Side-chain variants of a nanobody designed against a Curtobacterium Sce7726 family protein

The target is a Sce7726 family protein from Curtobacterium.

Target sequence: MAACCPDASEDAHSRDRDRVRMTAIAPSMAASERSAGTTDADLRAALLSQLARARRQQYIVEEMGIAGEARVDVALIGDHLHGFEIKSERDSLRRLPTQVEVYSRVFDYVTLVVDTRHLDGARRIIPDWWGVTEARTTRSGMRLVRRSQARRNRTLDPWYLTSLLWRDEALEVLALLGSDRGMRSKNGTQLRRALVEQASTNALRDAVRSRLQLRRDWRPAAQ

Starting nanobody, numbered sequentially along the chain: QWQLVESGGGLVQAGGSLRLSCTASGFTNPPPLMGWYRQTAGNEREWVAFISSKGKPFYADSVKGRFTISRDNAKNTVYLQMNSLKPEDTAVYYCAAFQRRLVGGPSIILAYWGQGTPVTVSS

Predicted starting complex, target first:
């Protein structure tokens, strides 16, 4: 989202993107946080800080819905679609199997950001290709520690990918494929079927990523 | 109109201190993250420090222990106290704010940048 990205000048900021180490929380945190694990707000702030450090501004979306079946905590939309799910100390892992099923159909990479207390339980649920970042509280503050690197997803589902597009975006992609003849009168489901029929899964992924990066506003799920 | 206005840059001897400030205007809610980057000529911008809306700070290893970031949400102002300055801290320092843009659904995080304030640390 350079000219098309955030409204500010975006050259406007990388480091080694493969490795992130978060360091000390403010000095007074030790007294108040020593006996507690992580909160969702703290992990979200740490994750957003990590993502915001990137040299190149990337498109960050919170609470992105997927096919009406799940909502990822954070999606990073750049060269790839990267989902981040947060499991703080007090979160249940009950929804994680469903989240695995849904996120694995649309993201190129998924990383679980998980409190130490849930690490082993979560690892038994997620697939090997998901990345794992452990959130732990130490005497020097909360730290994010990468435990395993996310790898490229091989199970993308073209139907689920099309669910990420708005109707007018679906038409635009069909036009770019030279396949929009007679499609303006079709409903969203018909447009999505046409996309699945007319493009490879990789072409759909690339088109979805490109369209999401062009959005300036995200339409509400409910009025 | 969104604006980030930086101040406090200048020339200082090694071992000295400077305090940068950045006032954000036009935001209805405090941004979830604000902070500082720096850039030297011919290099990419380097992250220095962030602070969350709840006051949780994050520092690059190169500045930890020497720099302190703080935030006054009532004034929408972020401060960077830079102590024990070294010649390698010489850079243009940019304030950044990362704000949610809510439109009734998923929230986009947008980055807003200041114009930069130069800091020179002479040896």
């Amino acid at each position: 989202m350079a000219a098309c990205c955030p409204d500010a000048s975006e050259d406007a900021h990388s480091r080694d993107r493969d490795r992130v180490r978060m360091t000390a929380i403010a000095p007074s945190m030790a007294a108040s946080e020593r006996s507690a694990g992580t909160t969702d707000a703290d992990l979200r702030a740490a994750l957003l800080s990590q993502l915001a450090r990137a040299r190149r501004q990337q498109y960050i979306v919170e609470e992105m819905g997927i096919a009406g079946e799940a909502r990822v905590d954070v999606a990073l939309i750049g060269d790839h679609l990267h989902g981040f799910e947060i499991k703080s100390e007090r979160d249940s892992l009950r929804r994680l199997p469903t989240q695995v099923e849904v996120y694995s159909r649309v993201f190129d990479y998924v990383t679980l950001v998980v409190d130490t207390r849930h690490l082993d339980g979560a690892r038994r649920i997620i697939p090997d290709w998901w990345g794992v970042t452990e959130a732990r509280t130490t005497r020097s503050g909360m730290r994010l520690v990468r435990r395993s690197q996310a790898r490229r997803n091989r199970t993308l589902d073209p139907w689920y990918l099309t669910s990420l597009l708005w109707r007018d975006e679906a038409l635009e992609v069909l036009a770019l494929l030279g396949s929009d003849r007679g499609m303006r009168s079709k409903n969203g489901t018909q447009l999505r079927r046409a996309l699945v029929e007319q493009a490879s899964t990789n072409a759909l992924r690339d088109a979805v990523r490109s369209r999401l990066q062009l959005r300036r506003d995200w339409r509400p799920a409910a009025q | 109109q969104w604006q980030l206005v930086e101040s406090g840059g200048g020339l200082v001897q090694a071992g000295g201190s400077l305090r940068l400030s950045c006032t954000a205007s036009g935001f209805t809610n405090p941004p979830p993250l604000m902070g500082w980057y720096r850039q030297t000529a011919g290099n990419e911008r380097e992250w220095v420090a962030f602070i969350s809306s709840k006051g949780k700070p994050f520092y690059a290893d190169s500045v930890k222990g020497r720099f302190t970031i703080s935030r006054d949400n009532a004034k929408n102002t972020v401060y960077l106290q830079m102590n024990s300055l070294k010649p390698e801290d010489t850079a243009v320092y940019y304030c950044a704010a990362f704000q949610r843009r809510l439109v009734g659904g998923p929230s986009i995080i947008l980055a807003y940048w200041g114009q930069g304030t130069p800091v020179t640390v002479s040896s």

All structures and outcomes described here are computed predictions, not experimental measurements.

1. The first trial puts leucine in place of both Arg101 and Ile109 in the binder's CDR3 loop. Arg101 forms a salt bridge with target Asp217 and a hydrogen bond to the Arg216 backbone, while Ile109 lies against target Ile60 and Glu62. The pair likely makes a better binder and becomes the baseline. In a shifted pose, Leu101 only grazes Asp217, and Leu109 keeps a backbone hydrogen bond with Ile60 while reaching target Leu48. Added hydrophobic contact may offset the lost polar bonds, but neither change is tested alone.

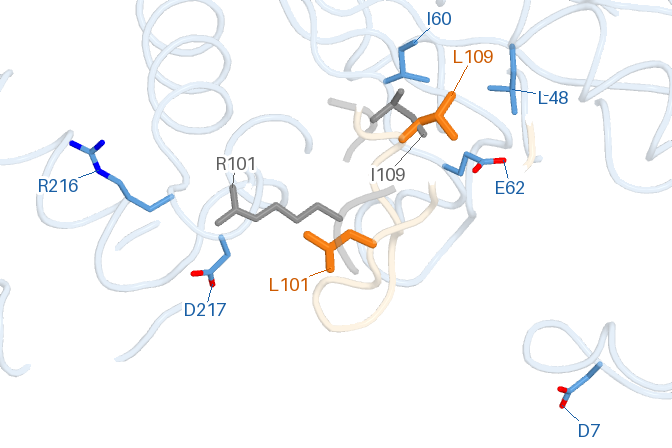
Leucine in place of Arg101 and Ile109, with old side chains gray, new ones orange and target residues, including Leu48, Ile60 and Asp217, blue. These views use one predicted model apiece and draw its polar contacts as dashes; the discussion ignores those that don't recur across predictions.

2. Serine goes in place of Lys54, a CDR2 residue with no steady contact, and arginine in place of Leu101, which grazes target Asp217. For predicted binding, the combination is beneficial, and both changes enter the baseline. Ser54 brushes target Asp42, while Arg101 pairs with target Asp7 and Asp217 and bonds to the Arg216 backbone. A positive charge plausibly suits these acids, although the first trial's gain without it leaves its contribution uncertain.

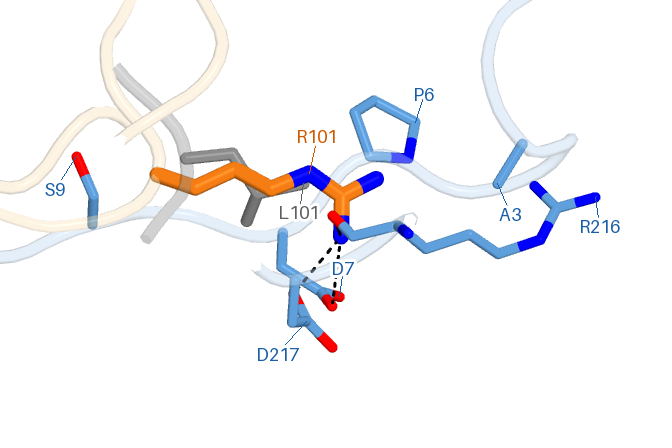
Arginine in place of Leu101 near target Asp7, Arg216 and Asp217, with the old binder laid onto the new pose.

3. This trial places leucine at two binder sites: in place of Phe50, which rests on target Ser49, Ala52 and Arg53, and in place of Arg100, which forms a salt bridge with target Glu62. Binding is expected to fall far below the baseline. The binder adopts a different pose, with Leu50 retaining only Ser49 and Leu100 scarcely reaching target Leu48 and Glu62. The loss of either the ring or the charge could be responsible.

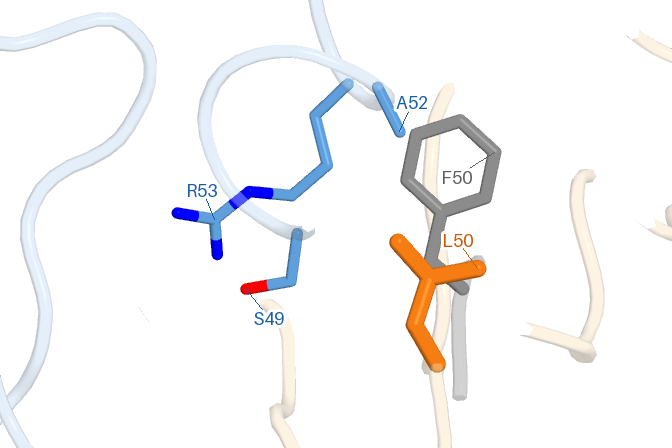
Leucine in place of Phe50, beside target Ser49, Ala52 and Arg53.

4. The sole change is serine in place of Arg100, the binder's partner for target Glu62. If it were made, binding would probably be severely compromised. Ser100 still hydrogen-bonds to Glu62 in a shifted pose, which suggests that a short, neutral donor cannot substitute for arginine's charge and reach.

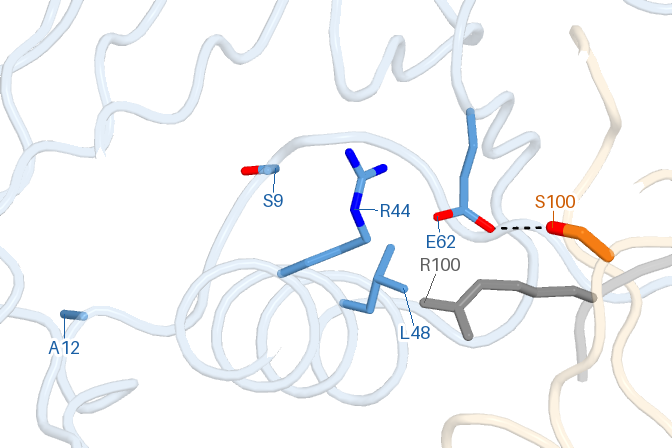
Serine in place of Arg100, with target Arg44, Leu48 and Glu62.

5. The binder receives isoleucine in place of Pro30 in CDR1 and arginine in place of Ser53 in CDR2, where neither original residue touches the target steadily. The result is likely a poorer binder than the baseline. The pose shifts, but the new residues make no steady contact either, so the contacts do not explain the decline.

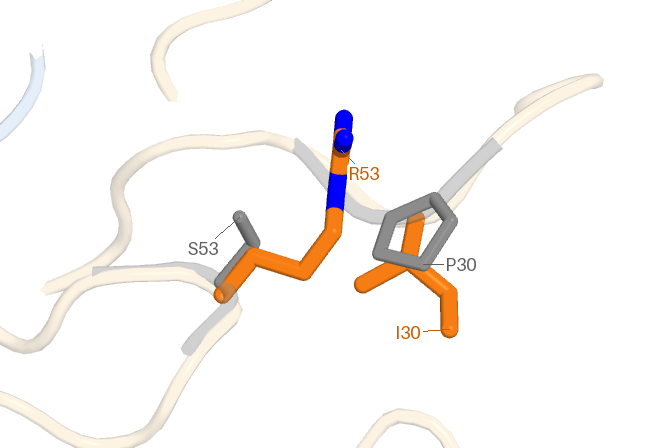
Isoleucine in place of Pro30 and arginine in place of Ser53, with the old binder laid onto the new pose and no target residue near enough to draw.

6. In CDR3, tyrosine goes in place of Arg100, which pairs with target Glu62, and arginine in place of Tyr112, which brushes target Asp7. For modelled binding, these changes are strongly detrimental. Tyr100 lies against Glu62 and hydrogen-bonds to it, while Arg112 finds no steady partner. As with serine, a neutral hydroxyl appears to be a poor replacement for the salt bridge.

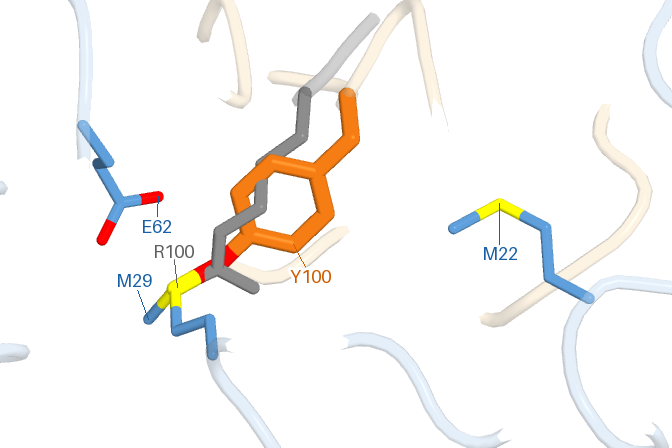
Tyrosine in place of Arg100 near target Met22, Met29 and Glu62, with the old binder laid onto the new pose.

7. Tyrosine in place of Arg100, opposite target Glu62, is now combined with lysine in place of Val103, a binder residue without steady contacts. Binding is expected to decrease sharply relative to the baseline. Tyr100 again bonds to Glu62, Lys103 remains unengaged, and binder Ile108 gains contact with target Val61. A positive charge elsewhere in the loop apparently cannot stand in for one at position 100.

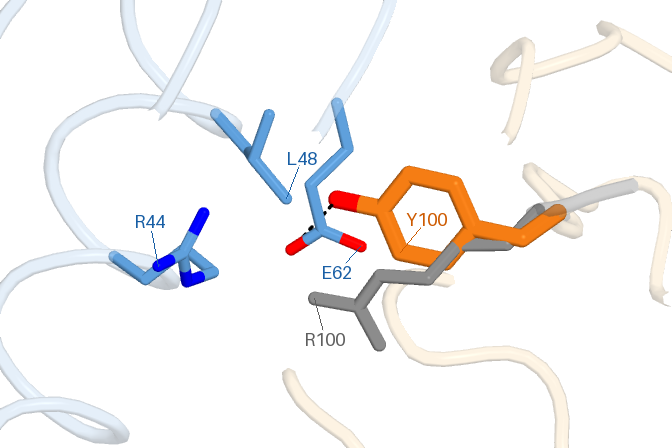
Tyrosine in place of Arg100 near target Arg44, Leu48 and Glu62, with the old binder laid onto the new pose.

8. The binder takes aspartate in place of Ser52, which lightly touches target Ala45, and histidine in place of Arg101, which engages target Asp7, Asp217 and Arg216. With these changes, binding would probably be greatly weakened. In a different pose, Asp52 sits against Ala45 and His101 has no lasting contact. The cost may come from the lost salt bridges, from setting a carboxylate against a nonpolar side chain, or from both.

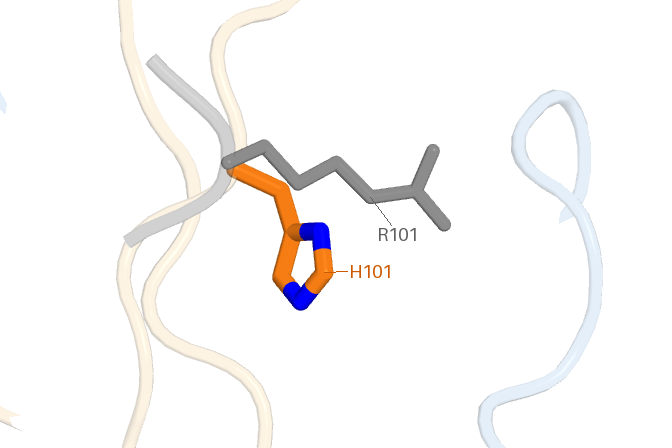
Histidine in place of Arg101, with the old binder laid onto the new pose and no target residue near enough to draw.

9. In CDR1, threonine goes in place of Asn29, which has no steady contact, and phenylalanine in place of Leu33, which rests on target Leu48 and Ser49. This variant is likely a much poorer binder than the baseline. Thr29 stays unengaged, and Phe33 adds target Ala52 to the existing contacts, while binder Phe50 loses target Arg53. The larger ring may displace the binder along this helix, though its effect is not isolated.

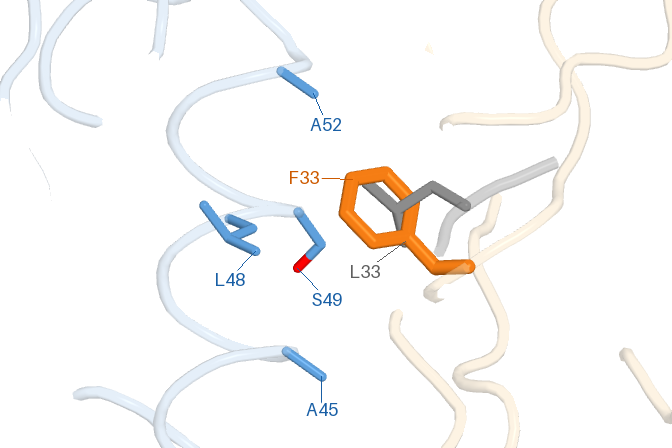
Phenylalanine in place of Leu33, beside target Ala45, Leu48, Ser49 and Ala52.

10. This trial gives the binder aspartate in place of Ser54, which brushes target Asp42, and asparagine in place of Pro106, which lies against target Trp218, Arg219 and Pro220. The predicted effect on binding is highly detrimental. No reliable pose emerges, so new contacts cannot be assigned. Repulsion from Asp42 and the loss of proline's rigid, nonpolar ring are both possible causes.

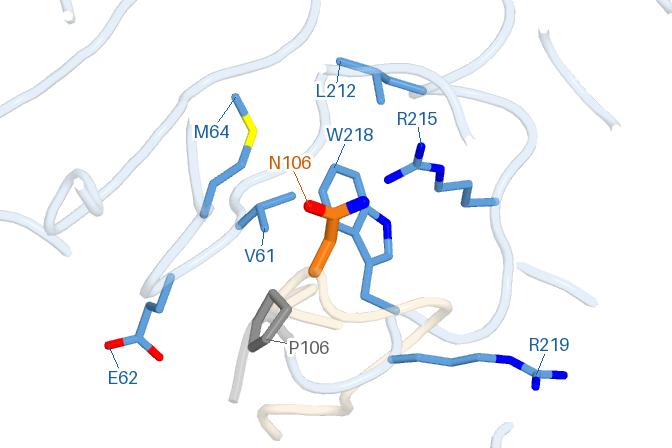
Asparagine in place of Pro106 near target Met64, Trp218 and Arg219, with the variant laid onto the earlier design's pose.

11. Isoleucine goes in place of Phe58, a CDR2 residue covering Ala45, Ala46 and Ser49 on a target helix. Binding is expected to drop steeply from the baseline. Ile58 makes only glancing contact with target Ser49 and Arg53. The helix's small side chains probably present a shallow surface that a flat ring covers better than a shorter, branched group.

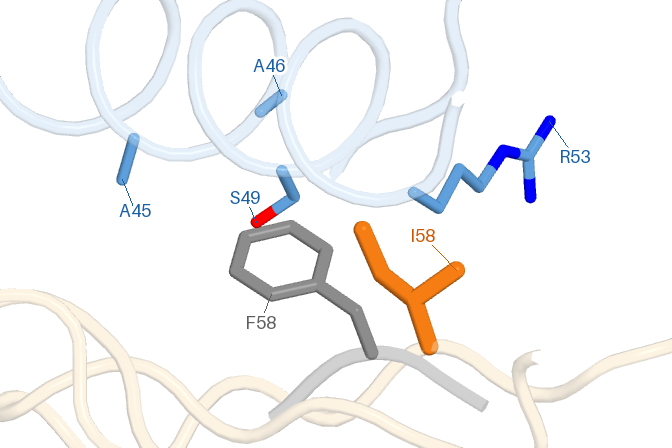
Isoleucine in place of Phe58, with target Ala45, Ala46, Ser49 and Arg53.

12. CDR3 receives serine in place of Phe98, which contacts target Ala52, and arginine in place of Gly105, which skims target Glu62 and Glu63. Were both changes made, binding would probably be badly impaired. The binder cannot be placed on the target with confidence. Serine may remove useful aromatic packing, or the loop may need glycine's flexibility, and the trial cannot distinguish the two.

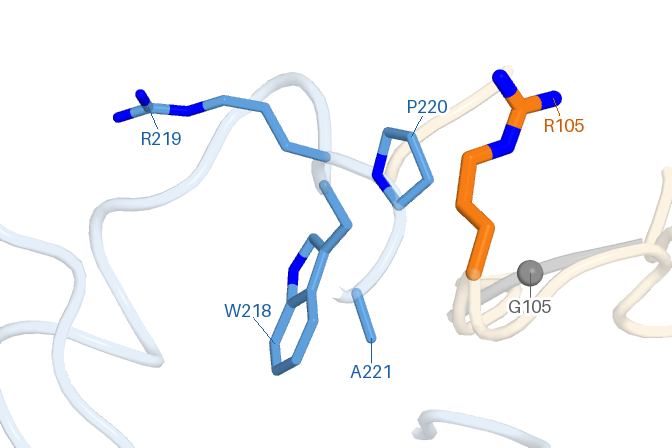
Arginine in place of Gly105, with target Trp218, Arg219, Pro220 and Ala221.

13. The binder carries methionine in place of Ser52, which grazes target Ala45, and threonine in place of Arg100, the salt-bridge partner of target Glu62. It is likely a far poorer binder than the baseline. There is no dependable pose to inspect, but the outcome agrees with every other replacement of Arg100, and methionine's share is unknown.

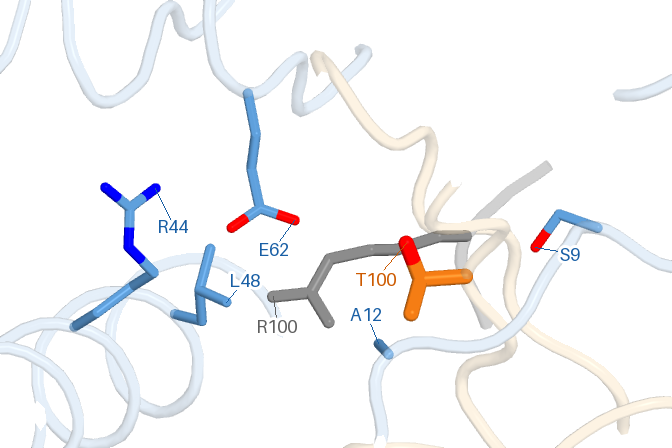
Threonine in place of Arg100 near target Arg44, Leu48 and Glu62, with the variant laid onto the earlier design's pose.

14. The single change is tryptophan in place of Pro106, the CDR3 residue resting on target Trp218, Arg219 and Pro220. For computed binding, it is beneficial, and the variant becomes the baseline. Trp106 contacts target Val61, Met64, Leu164, Leu212 and Trp218 and hydrogen-bonds to the Gly65 backbone. As the pose shifts, binder Trp2 reaches target Gln223, and binder Arg101 exchanges its salt bridge with target Asp217 for a bond to that residue's backbone. The indole probably fills a hydrophobic pocket that proline is too small to occupy.

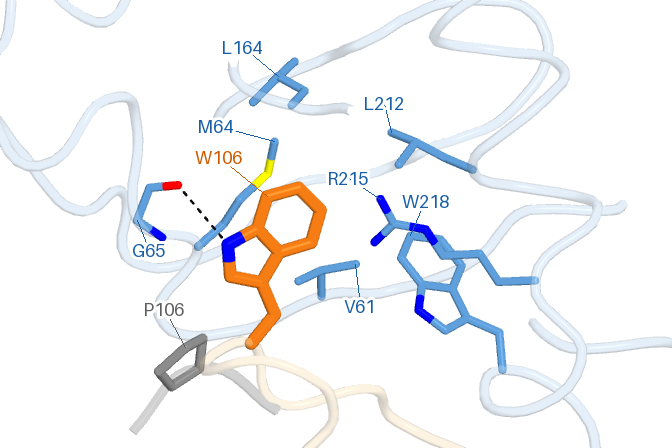
Tryptophan in place of Pro106 among target Val61, Met64, Gly65, Leu164, Leu212 and Trp218, with the old binder laid onto the new pose.

15. The binder takes tyrosine in place of Phe58, which covers target Ala45, Ala46 and Ser49, and tryptophan in place of Ala111, which brushes target Cys5 and Pro220. Binding is expected to decrease relative to the baseline. Tyr58 bonds to the Ala46 backbone but leaves Ala45, and Trp111 meets target Ala52. Binder Trp106 also loses its hydrogen bond to target Gly65. The added bulk may shift the binder out of a better fit, though neither change can be blamed alone.

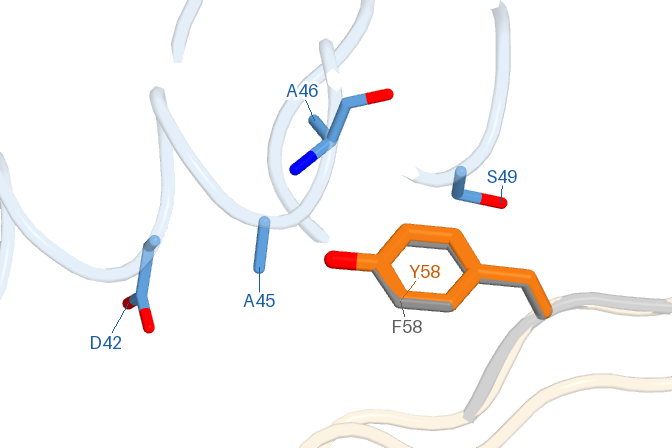
Tyrosine in place of Phe58 near target Asp42, Ala45, Ala46 and Ser49, with the old binder laid onto the new pose.

The highest-ranked design is that of trial 14, predicted to bind far better than the start. It carries serine in place of Lys54, tryptophan in place of Pro106 and leucine in place of Ile109.

Final sequence: QWQLVESGGGLVQAGGSLRLSCTASGFTNPPPLMGWYRQTAGNEREWVAFISSSGKPFYADSVKGRFTISRDNAKNTVYLQMNSLKPEDTAVYYCAAFQRRLVGGWSILLAYWGQGTPVTVSS

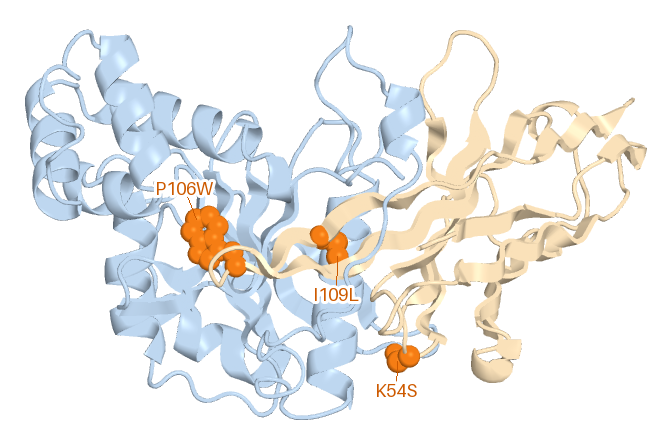
The whole final complex, with the target pale blue, the binder pale orange and the side chains that differ from the start as orange spheres.

The predictions most clearly favor three binder side chains, each supported by a single change: positively charged Arg100 opposite target Glu62, the flat ring of Phe58 over target Ala45, Ala46 and Ser49, and bulky Trp106 in the hydrophobic pocket around target Met64 and Trp218. Alongside them, binder Ser107 and Leu109 pair their backbones with the target strand at Glu62 and Ile60.

Less certainly, since the evidence comes from paired changes, the predictions favor keeping the binder's hydrophobic Leu33, Phe50 and Phe98 against the target helix, together with Arg101 and Gly105 in CDR3 and small serines at positions 52 and 54. They disfavor a neutral residue at binder position 100 and isoleucine at 58, and they suggest caution with acidic residues at 52 or 54 and extra bulk at 33 or 111.